# A helical minibinder on the strand surface of Exosporium protein C

The binder covers a patch of β-strands and adjoining loops on Exosporium protein C from Bacillaceae. Nonpolar side chains and a glycine lie at the heart of this surface, with small polar residues on one side and charged residues on another. The binder, an 81-residue miniprotein, lays two helices across it.

Target sequence: MAQIVSYNASVPTNFNDSISRTVPTTQIILAEFGLTIPTIDTDVVLSGSVGLRSALGAPDVLFRVLRDSSVIASTISSPLAILEFRNIPLSFVDRNVTTVFHVYRLTAQLSTSSITTNATVVGPVSLIGNAIQD

Starting binder sequence: HHGHLSAEQRELRRAIARAFAEELAELQRRFQQRVRRIAETSGGEEERFEAEEEVYEEAKEEAEEALEEFQEQMKEVAESQ

Folding the sequences together gives this model.
Amino acid sequence: MAQIVSYNASVPTNFNDSISRTVPTTQIILAEFGLTIPTIDTDVVLSGSVGLRSALGAPDVLFRVLRDSSVIASTISSPLAILEFRNIPLSFVDRNVTTVFHVYRLTAQLSTSSITTNATVVGPVSLIGNAIQD
Amino acid sequence: HHGHLSAEQRELRRAIARAFAEELAELQRRFQQRVRRIAETSGGEEERFEAEEEVYEEAKEEAEEALEEFQEQMKEVAESQ
């Protein structure tokens, strides 16, 4: 029987249009939390969401999840229409995570460099981790 | 490798493991409280990020120390035949 052995989350906001963070061509951190891992044979199930809006252009936004300094997951939003709001769901499994403590980070950056395109994280923003021993 | 431990040794190892998990859970609660206070009091994102990184570095060191003690306790049980 699988057991949750640790849990944490980072939820800057649960609401759309409640924040405004311009996505640069370099990496920014959207959410992060530390997670203790007390057991071997542990996987971390990660979930969350990012609400994203474009202003001009049709940018691709690259999202990554990092464990410490290692990228463990990534996804790209396809080009947004002008002024489009899009909620980007996140669901990943980080397998065989070692004891004892790790930091998970959700990051964003534009996948192409163009000064005429932009995207803004407007909420919601969450990253949730459940450490499961099976 | 657990094949040669007595029933009493296995029970003691389980107790040590439970205590270790409880210690890590308490550590997590403490650093989460610090992170929340930083988020409530920081003037900007860069200041907040730098302060949170310090908290995470300290949490990692404390967690690693707890792991070392746990491993020593487990070794002592195995050697206490």

The first helix runs past target Pro38, Thr36 and Gly34, while the second reaches from target Arg21 and Glu32 to Phe101 and Val100. All structures here are computer-generated, and the effects on binding are predicted from them rather than measured. Each candidate is made from, and compared with, the parent sequence, meaning the best design up to that point.

## The central strands and the Pro38 loop

The first candidate, Phe20Pro/Gln28Phe, is strongly disfavored by the calculation. In the parent, binder Phe20 rests against target Pro38, and binder Gln28 forms hydrogen bonds to the target's Thr36 side chain and the backbone of Tyr7 and Thr36. The mutant cannot be placed reliably on the target. Proline tends to disrupt helices and phenylalanine cannot replace an amide's hydrogen bonds, so either mutation could be responsible.

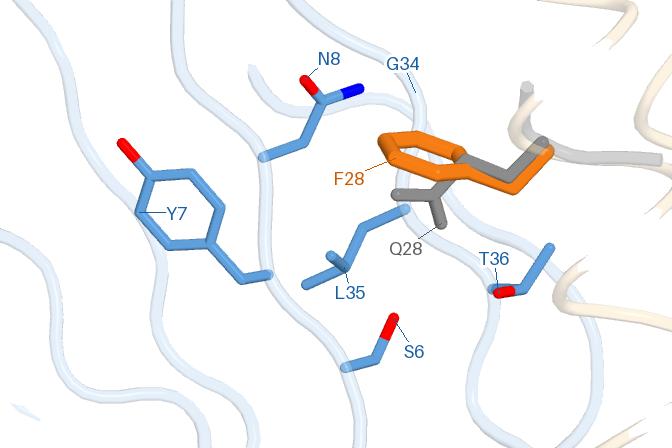
Gln28Phe is laid onto the parent's pose near target Tyr7 and Thr36, with the old side chain in gray, the new one in orange and target residues in blue. Here and below, any dashes link polar atoms that lie close in one sampled model; the text counts only contacts that most of the models share.

Gln28Ile/Tyr56Gln is predicted to destabilize the complex severely. Isoleucine removes the hydrogen-bonding group of binder Gln28, while glutamine replaces a ring that lies against target Glu32, Phe101 and Val103. No dependable binding mode emerges, plausibly because both a polar site and a largely nonpolar one receive the opposite kind of side chain.

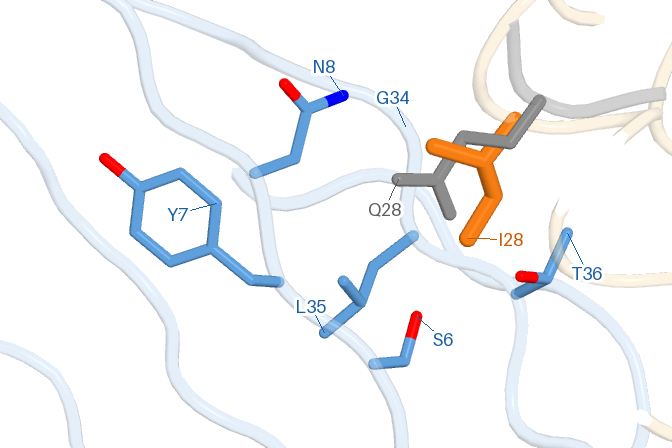
Gln28Ile is overlaid on the parent's pose beside target Ser6, Tyr7 and Thr36.

With Phe31Ala/Tyr56Asp, the modelled interface deteriorates sharply. Binder Phe31 normally covers target Gly34 and joins binder Tyr56 against target Phe101. Since glycine has no side chain, the binder must supply the bulk here. Removing both rings probably leaves a hollow, and the aspartate would bring negative charge near target Glu32, although the mutant's position is too uncertain to confirm this.

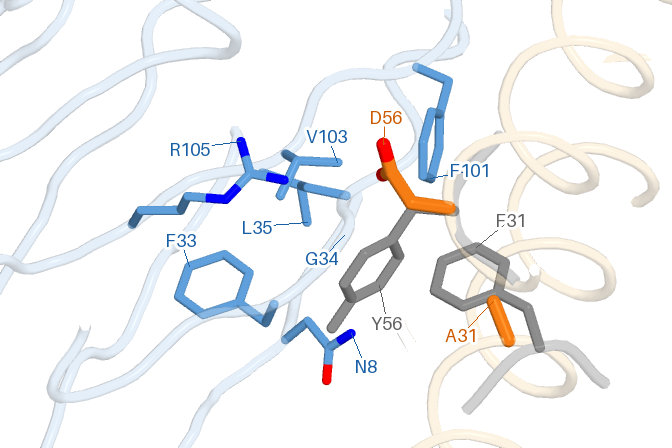
Phe31Ala/Tyr56Asp is shown on the parent's pose with target Gly34, Phe101 and Val103.

Leu24Ser/Glu53Tyr leaves the prediction essentially unchanged and is not retained. Binder Leu24 touches target Thr36, Pro38 and Val100, whereas serine reaches only Thr36. The tyrosine gives up a salt bridge to target Arg105 and finds no lasting partner. Binder Gln28 also loses its bond to the Thr36 side chain, but binder Leu27, Gln28 and Phe31 gain contacts with target Phe101, Leu35 and Phe33, respectively, which may compensate.

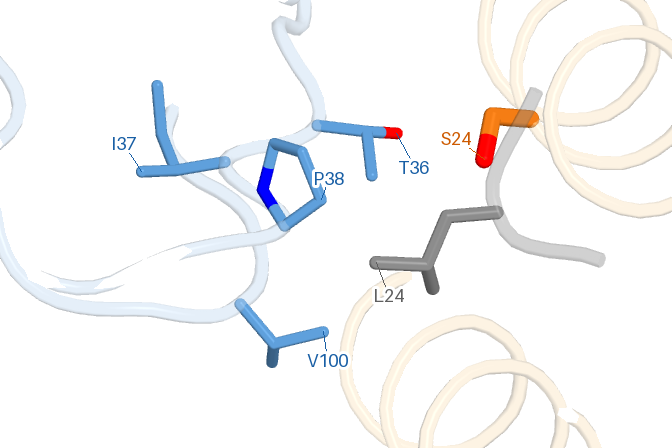
Leu24Ser is shown with target Thr36, Pro38 and Val100.

The calculation heavily disfavors Phe31Met/Ala63Gln. Methionine replaces the ring over target Gly34 and Phe101 with a flexible chain, and glutamine enlarges a small residue that sits against target Val100. Crowding at Val100 is one possible cause, but the model gives no trustworthy placement, and this candidate alone cannot separate the two mutations.

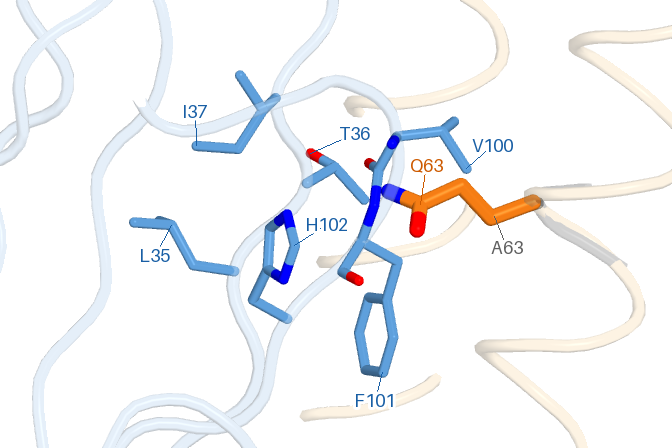
Ala63Gln is superimposed on the parent's pose near target Val100 and Phe101.

Leu24Trp/Gln28Phe likewise brings a large predicted destabilization. Both original side chains meet target Thr36, one by packing and the other by hydrogen bonding. Two bulky aromatics a helical turn apart may hold the first helix away from that strand, in addition to erasing the glutamine's bonds. The binder finds no well-defined orientation.

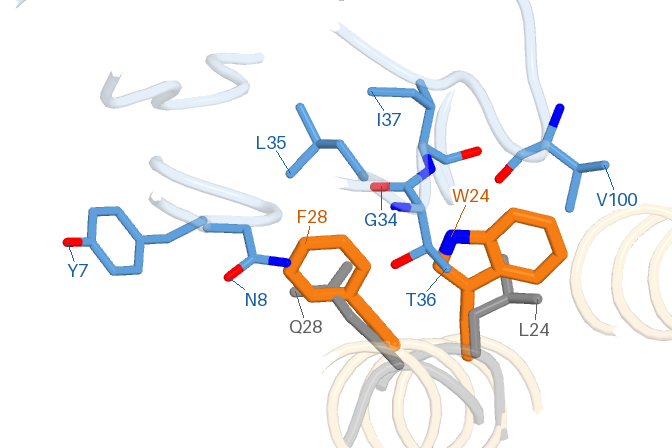
Leu24Trp/Gln28Phe is laid onto the parent's pose beside target Tyr7, Thr36 and Val100.

Leu24Pro/Lys60Arg is disfavored by the calculation. Proline keeps contact with target Thr36 but loses Pro38 and Val100, and arginine only grazes target Val100 and Phe101, where lysine lay against Phe101. Binder Leu27 gains contact with Phe101, and binder Gln28 with target Gly34 and Leu35. Because serine at position 24 sheds the same contacts in a neutral candidate, distortion of the helix by proline is a reasonable suspect.

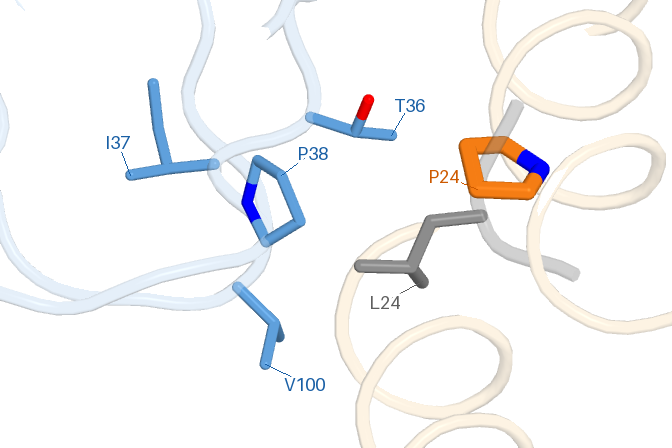
Leu24Pro is shown against target Thr36, Ile37, Pro38 and Val100.

## The Val100 loop and the Phe101 patch

Glu11Arg/Leu67Glu is predicted to stabilize the complex, and it becomes the parent sequence. Binder position 11 has no persistent target contact with either residue. At position 67, glutamate preserves the leucine's contact with target Val100 and adds a hydrogen bond to target Thr99. Its short hydrocarbon stem and polar tip seem suited to this mixed loop surface, although an indirect contribution from Arg11 cannot be excluded.

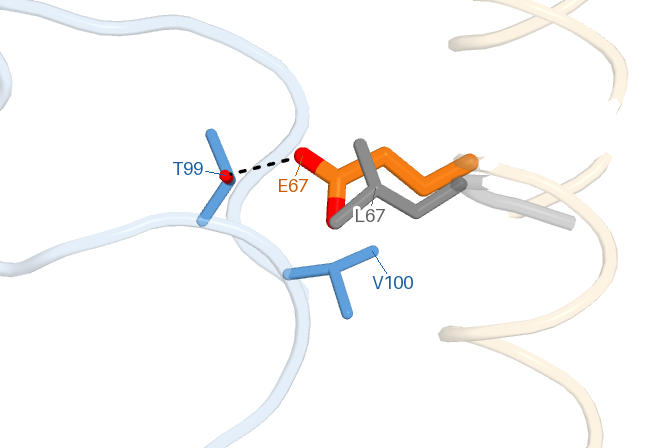
Leu67Glu is shown beside target Thr99 and Val100.

Under Ala63Asp/Glu67Gln, the modelled interface deteriorates drastically, leaving no reliable binding mode. Both binder positions contact target Val100 in the parent. Glutamine could in principle still bond to target Thr99, whereas aspartate presses a larger, charged group toward a nonpolar side chain. Together with the earlier Ala63Gln candidate, this suggests that position 63 has little room for a polar residue.

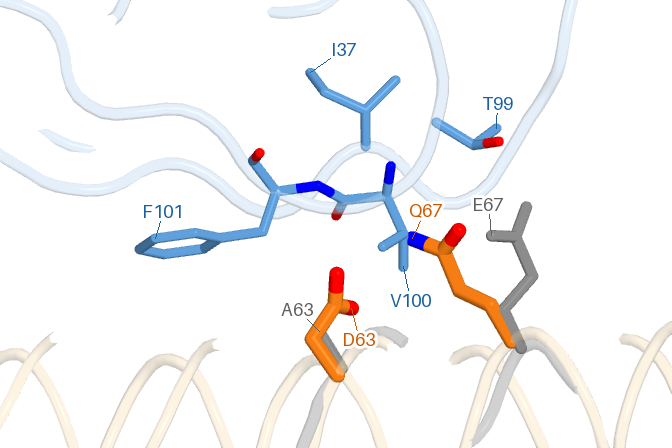
Ala63Asp/Glu67Gln is overlaid on the parent's pose with target Thr99, Val100 and Phe101.

Phe31Met/Tyr56Phe is favored by the calculation, and both mutations pass into the parent sequence. Binder Met31 maintains the contacts with target Gly34 and Phe101. Binder Phe56 keeps target Glu32, Phe101 and Val103 and now also reaches Phe33 and Gly34, perhaps because a ring without a hydroxyl can settle closer to the strand. The gain belongs to the pair. Still, the acceptance of methionine here points toward Ala63Gln as the likelier problem in Phe31Met/Ala63Gln.

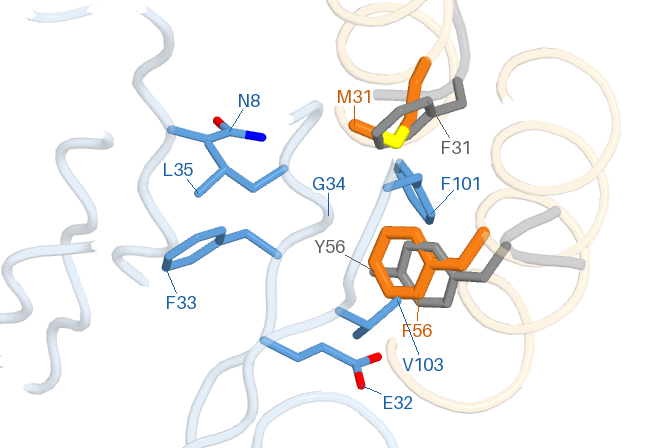
Phe31Met/Tyr56Phe is shown among target Glu32, Phe33, Gly34, Phe101 and Val103.

## The Glu32 strand and the flanking contacts

Phe49Gln/Lys60Arg makes no appreciable difference to predicted binding, so the parent stands. Binder Phe49 by now spans target Ile29, Leu30, Ala31 and Glu32, while glutamine merely brushes Ile29 and Glu32. Binder Arg60 retains contact with target Phe101, bonds to its backbone and forms a salt bridge with target Asp68. A loss and a gain may cancel, or both may be small.

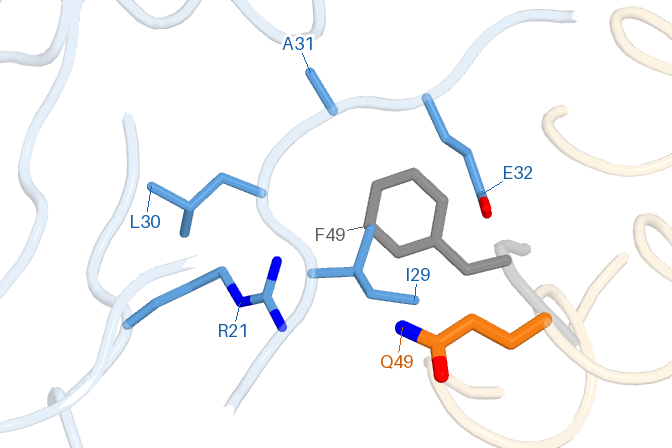
Phe49Gln is shown alongside target Ile29, Leu30, Ala31 and Glu32.

The modelled interface deteriorates with Glu52Phe/Ala59Pro. Phenylalanine replaces a like-charge approach to target Glu32 with a packing contact, proline still touches target Phe101, and binder Phe20 gains contact with target Val100. These contacts do not explain the result. A proline within the second helix may cost more than the relief of repulsion returns.

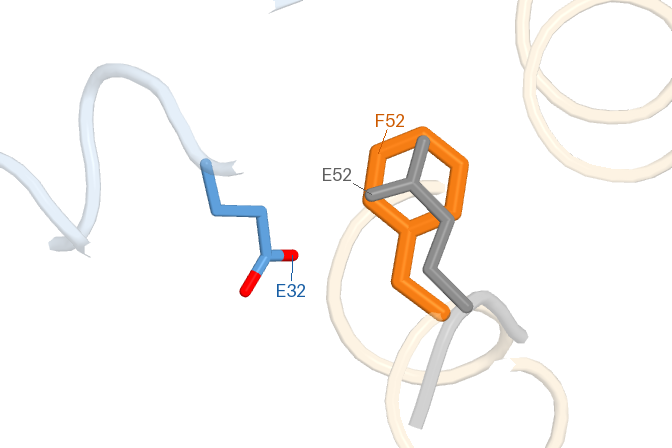
Glu52Phe is shown next to target Glu32.

Phe20Met/Glu46Gln is also predicted to destabilize the complex. Where the binder's ring sits against target Pro38, methionine makes only glancing contact with Pro38 and Val100. Binder position 46 has no consistent partner before or after, but binder Phe49 loses its hold on target Leu30 and Ala31. Aromatic rings stack well on proline, making the loss of Phe20 the more direct, though unproven, explanation.

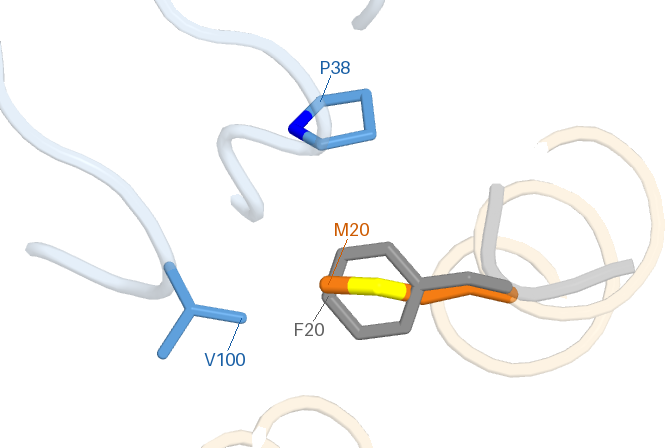
Phe20Met is shown with target Pro38 and Val100.

## The polar and charged margins

The calculation is indifferent to Gln32Asn/Glu40Ala, which is not carried forward. Binder Gln32 both hydrogen-bonds to target Asn8 and lies against it, and the shorter asparagine keeps only the bond. Neither residue at binder position 40 engages the target steadily. Either length of amide therefore appears adequate beside Asn8.

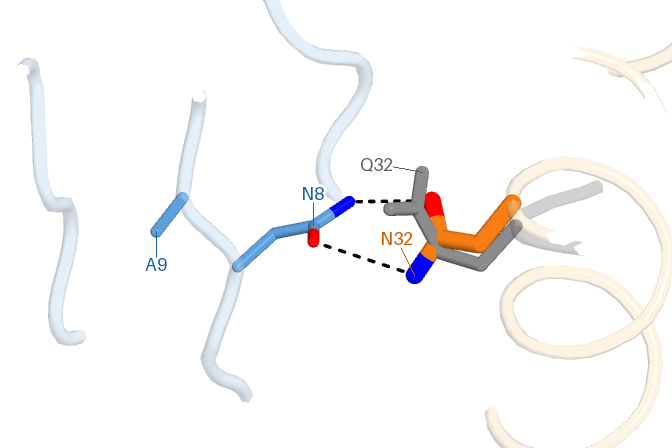
Gln32Asn is shown beside target Asn8 and Ala9.

Gln28Lys/Ala63Arg is strongly disfavored, and the model cannot settle on a placement. In the current parent, binder Gln28 bonds to target Ser6 and Thr36 and to the backbone of Tyr7 and Thr36. An amide both donates and accepts hydrogen bonds, whereas lysine only donates. Arginine, meanwhile, probably overfills the space beside target Val100. Either mismatch could account for the outcome.

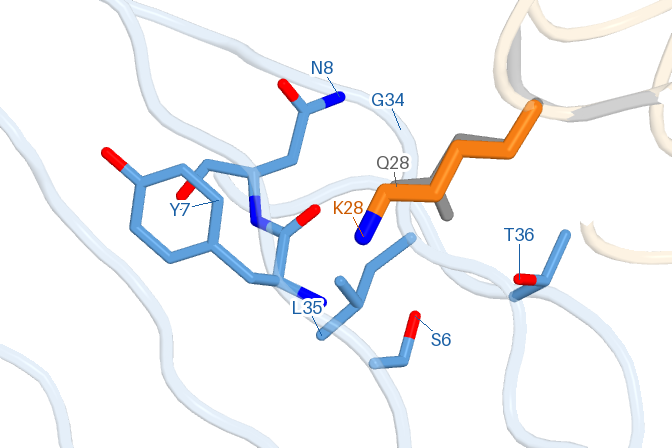
Gln28Lys is laid onto the parent's pose near target Ser6, Tyr7 and Thr36.

Predicted stability stays about level with Glu26Val/Lys60Arg, and the parent is kept. Binder position 26 makes no sustained target contact in either form. Arginine again adds a salt bridge to target Asp68 and a bond to the backbone of target Phe101. With no evident loss to offset them, these additions seem to be worth little, perhaps because exposed polar groups are already well satisfied by water.

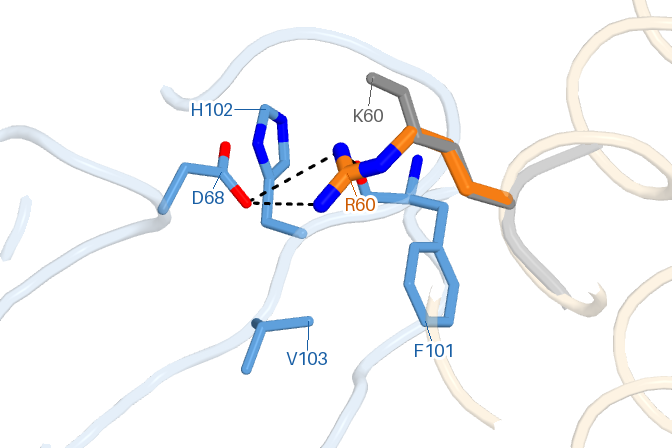
Lys60Arg is shown with target Asp68, Phe101, His102 and Val103.

Glu45Ile/Lys60Arg is neither favored nor disfavored, and it is not adopted. Isoleucine forfeits the salt bridge from binder Glu45 to target Arg21, but still lies against that arginine and also touches target Pro12. Binder Arg60 repeats its interactions with target Asp68 and Phe101. In this setting, nonpolar contact can apparently stand in for the charge pair.

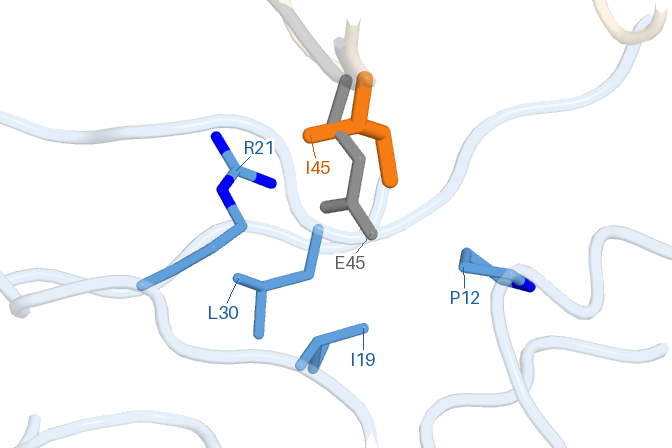
Glu45Ile is shown among target Pro12, Ile19, Arg21 and Leu30.

## The interface as a whole

The best design carries Glu11Arg/Phe31Met/Tyr56Phe/Leu67Glu. The calculation favors it over the starting sequence by a wide margin, and its interface is modelled with confidence.

Final binder sequence: HHGHLSAEQRRLRRAIARAFAEELAELQRRMQQRVRRIAETSGGEEERFEAEEEVFEEAKEEAEEAEEEFQEQMKEVAESQ

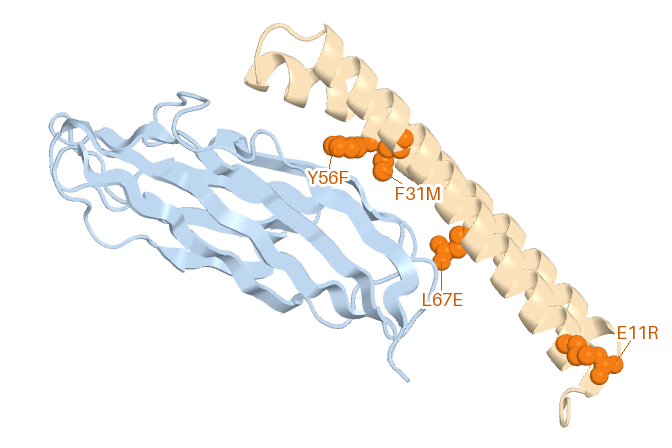
The final complex is shown with the target in pale blue, the binder in pale orange and the side chains that differ from the start as orange spheres.

Because the mutations come in pairs, preferences at single positions remain inferences. The predictions favor a nonpolar center, with binder Met31 and Phe56 covering target Gly34 and Phe101, and a small residue, Ala63, against target Val100. Beside this center they favor binder Gln28, whose amide links target Ser6, Tyr7 and Thr36. Every candidate that replaces Gln28 or Ala63, or removes the ring at position 56, is strongly disfavored. Farther out, the preferred residues are an aromatic at binder position 20 on target Pro38 and a glutamate at position 67 that reaches target Thr99 while touching Val100.

The predictions are more permissive at binder positions 32, 45, 49, 53 and 60, and candidates that gain or lose a peripheral salt bridge there change little. Position 24 accepts leucine or serine. What the calculation argues against is proline within the contacting helices, bulky aromatics at positions 24 and 28 over target Thr36, and polar or charged replacements at positions 56 and 63, where the target presents a largely nonpolar surface.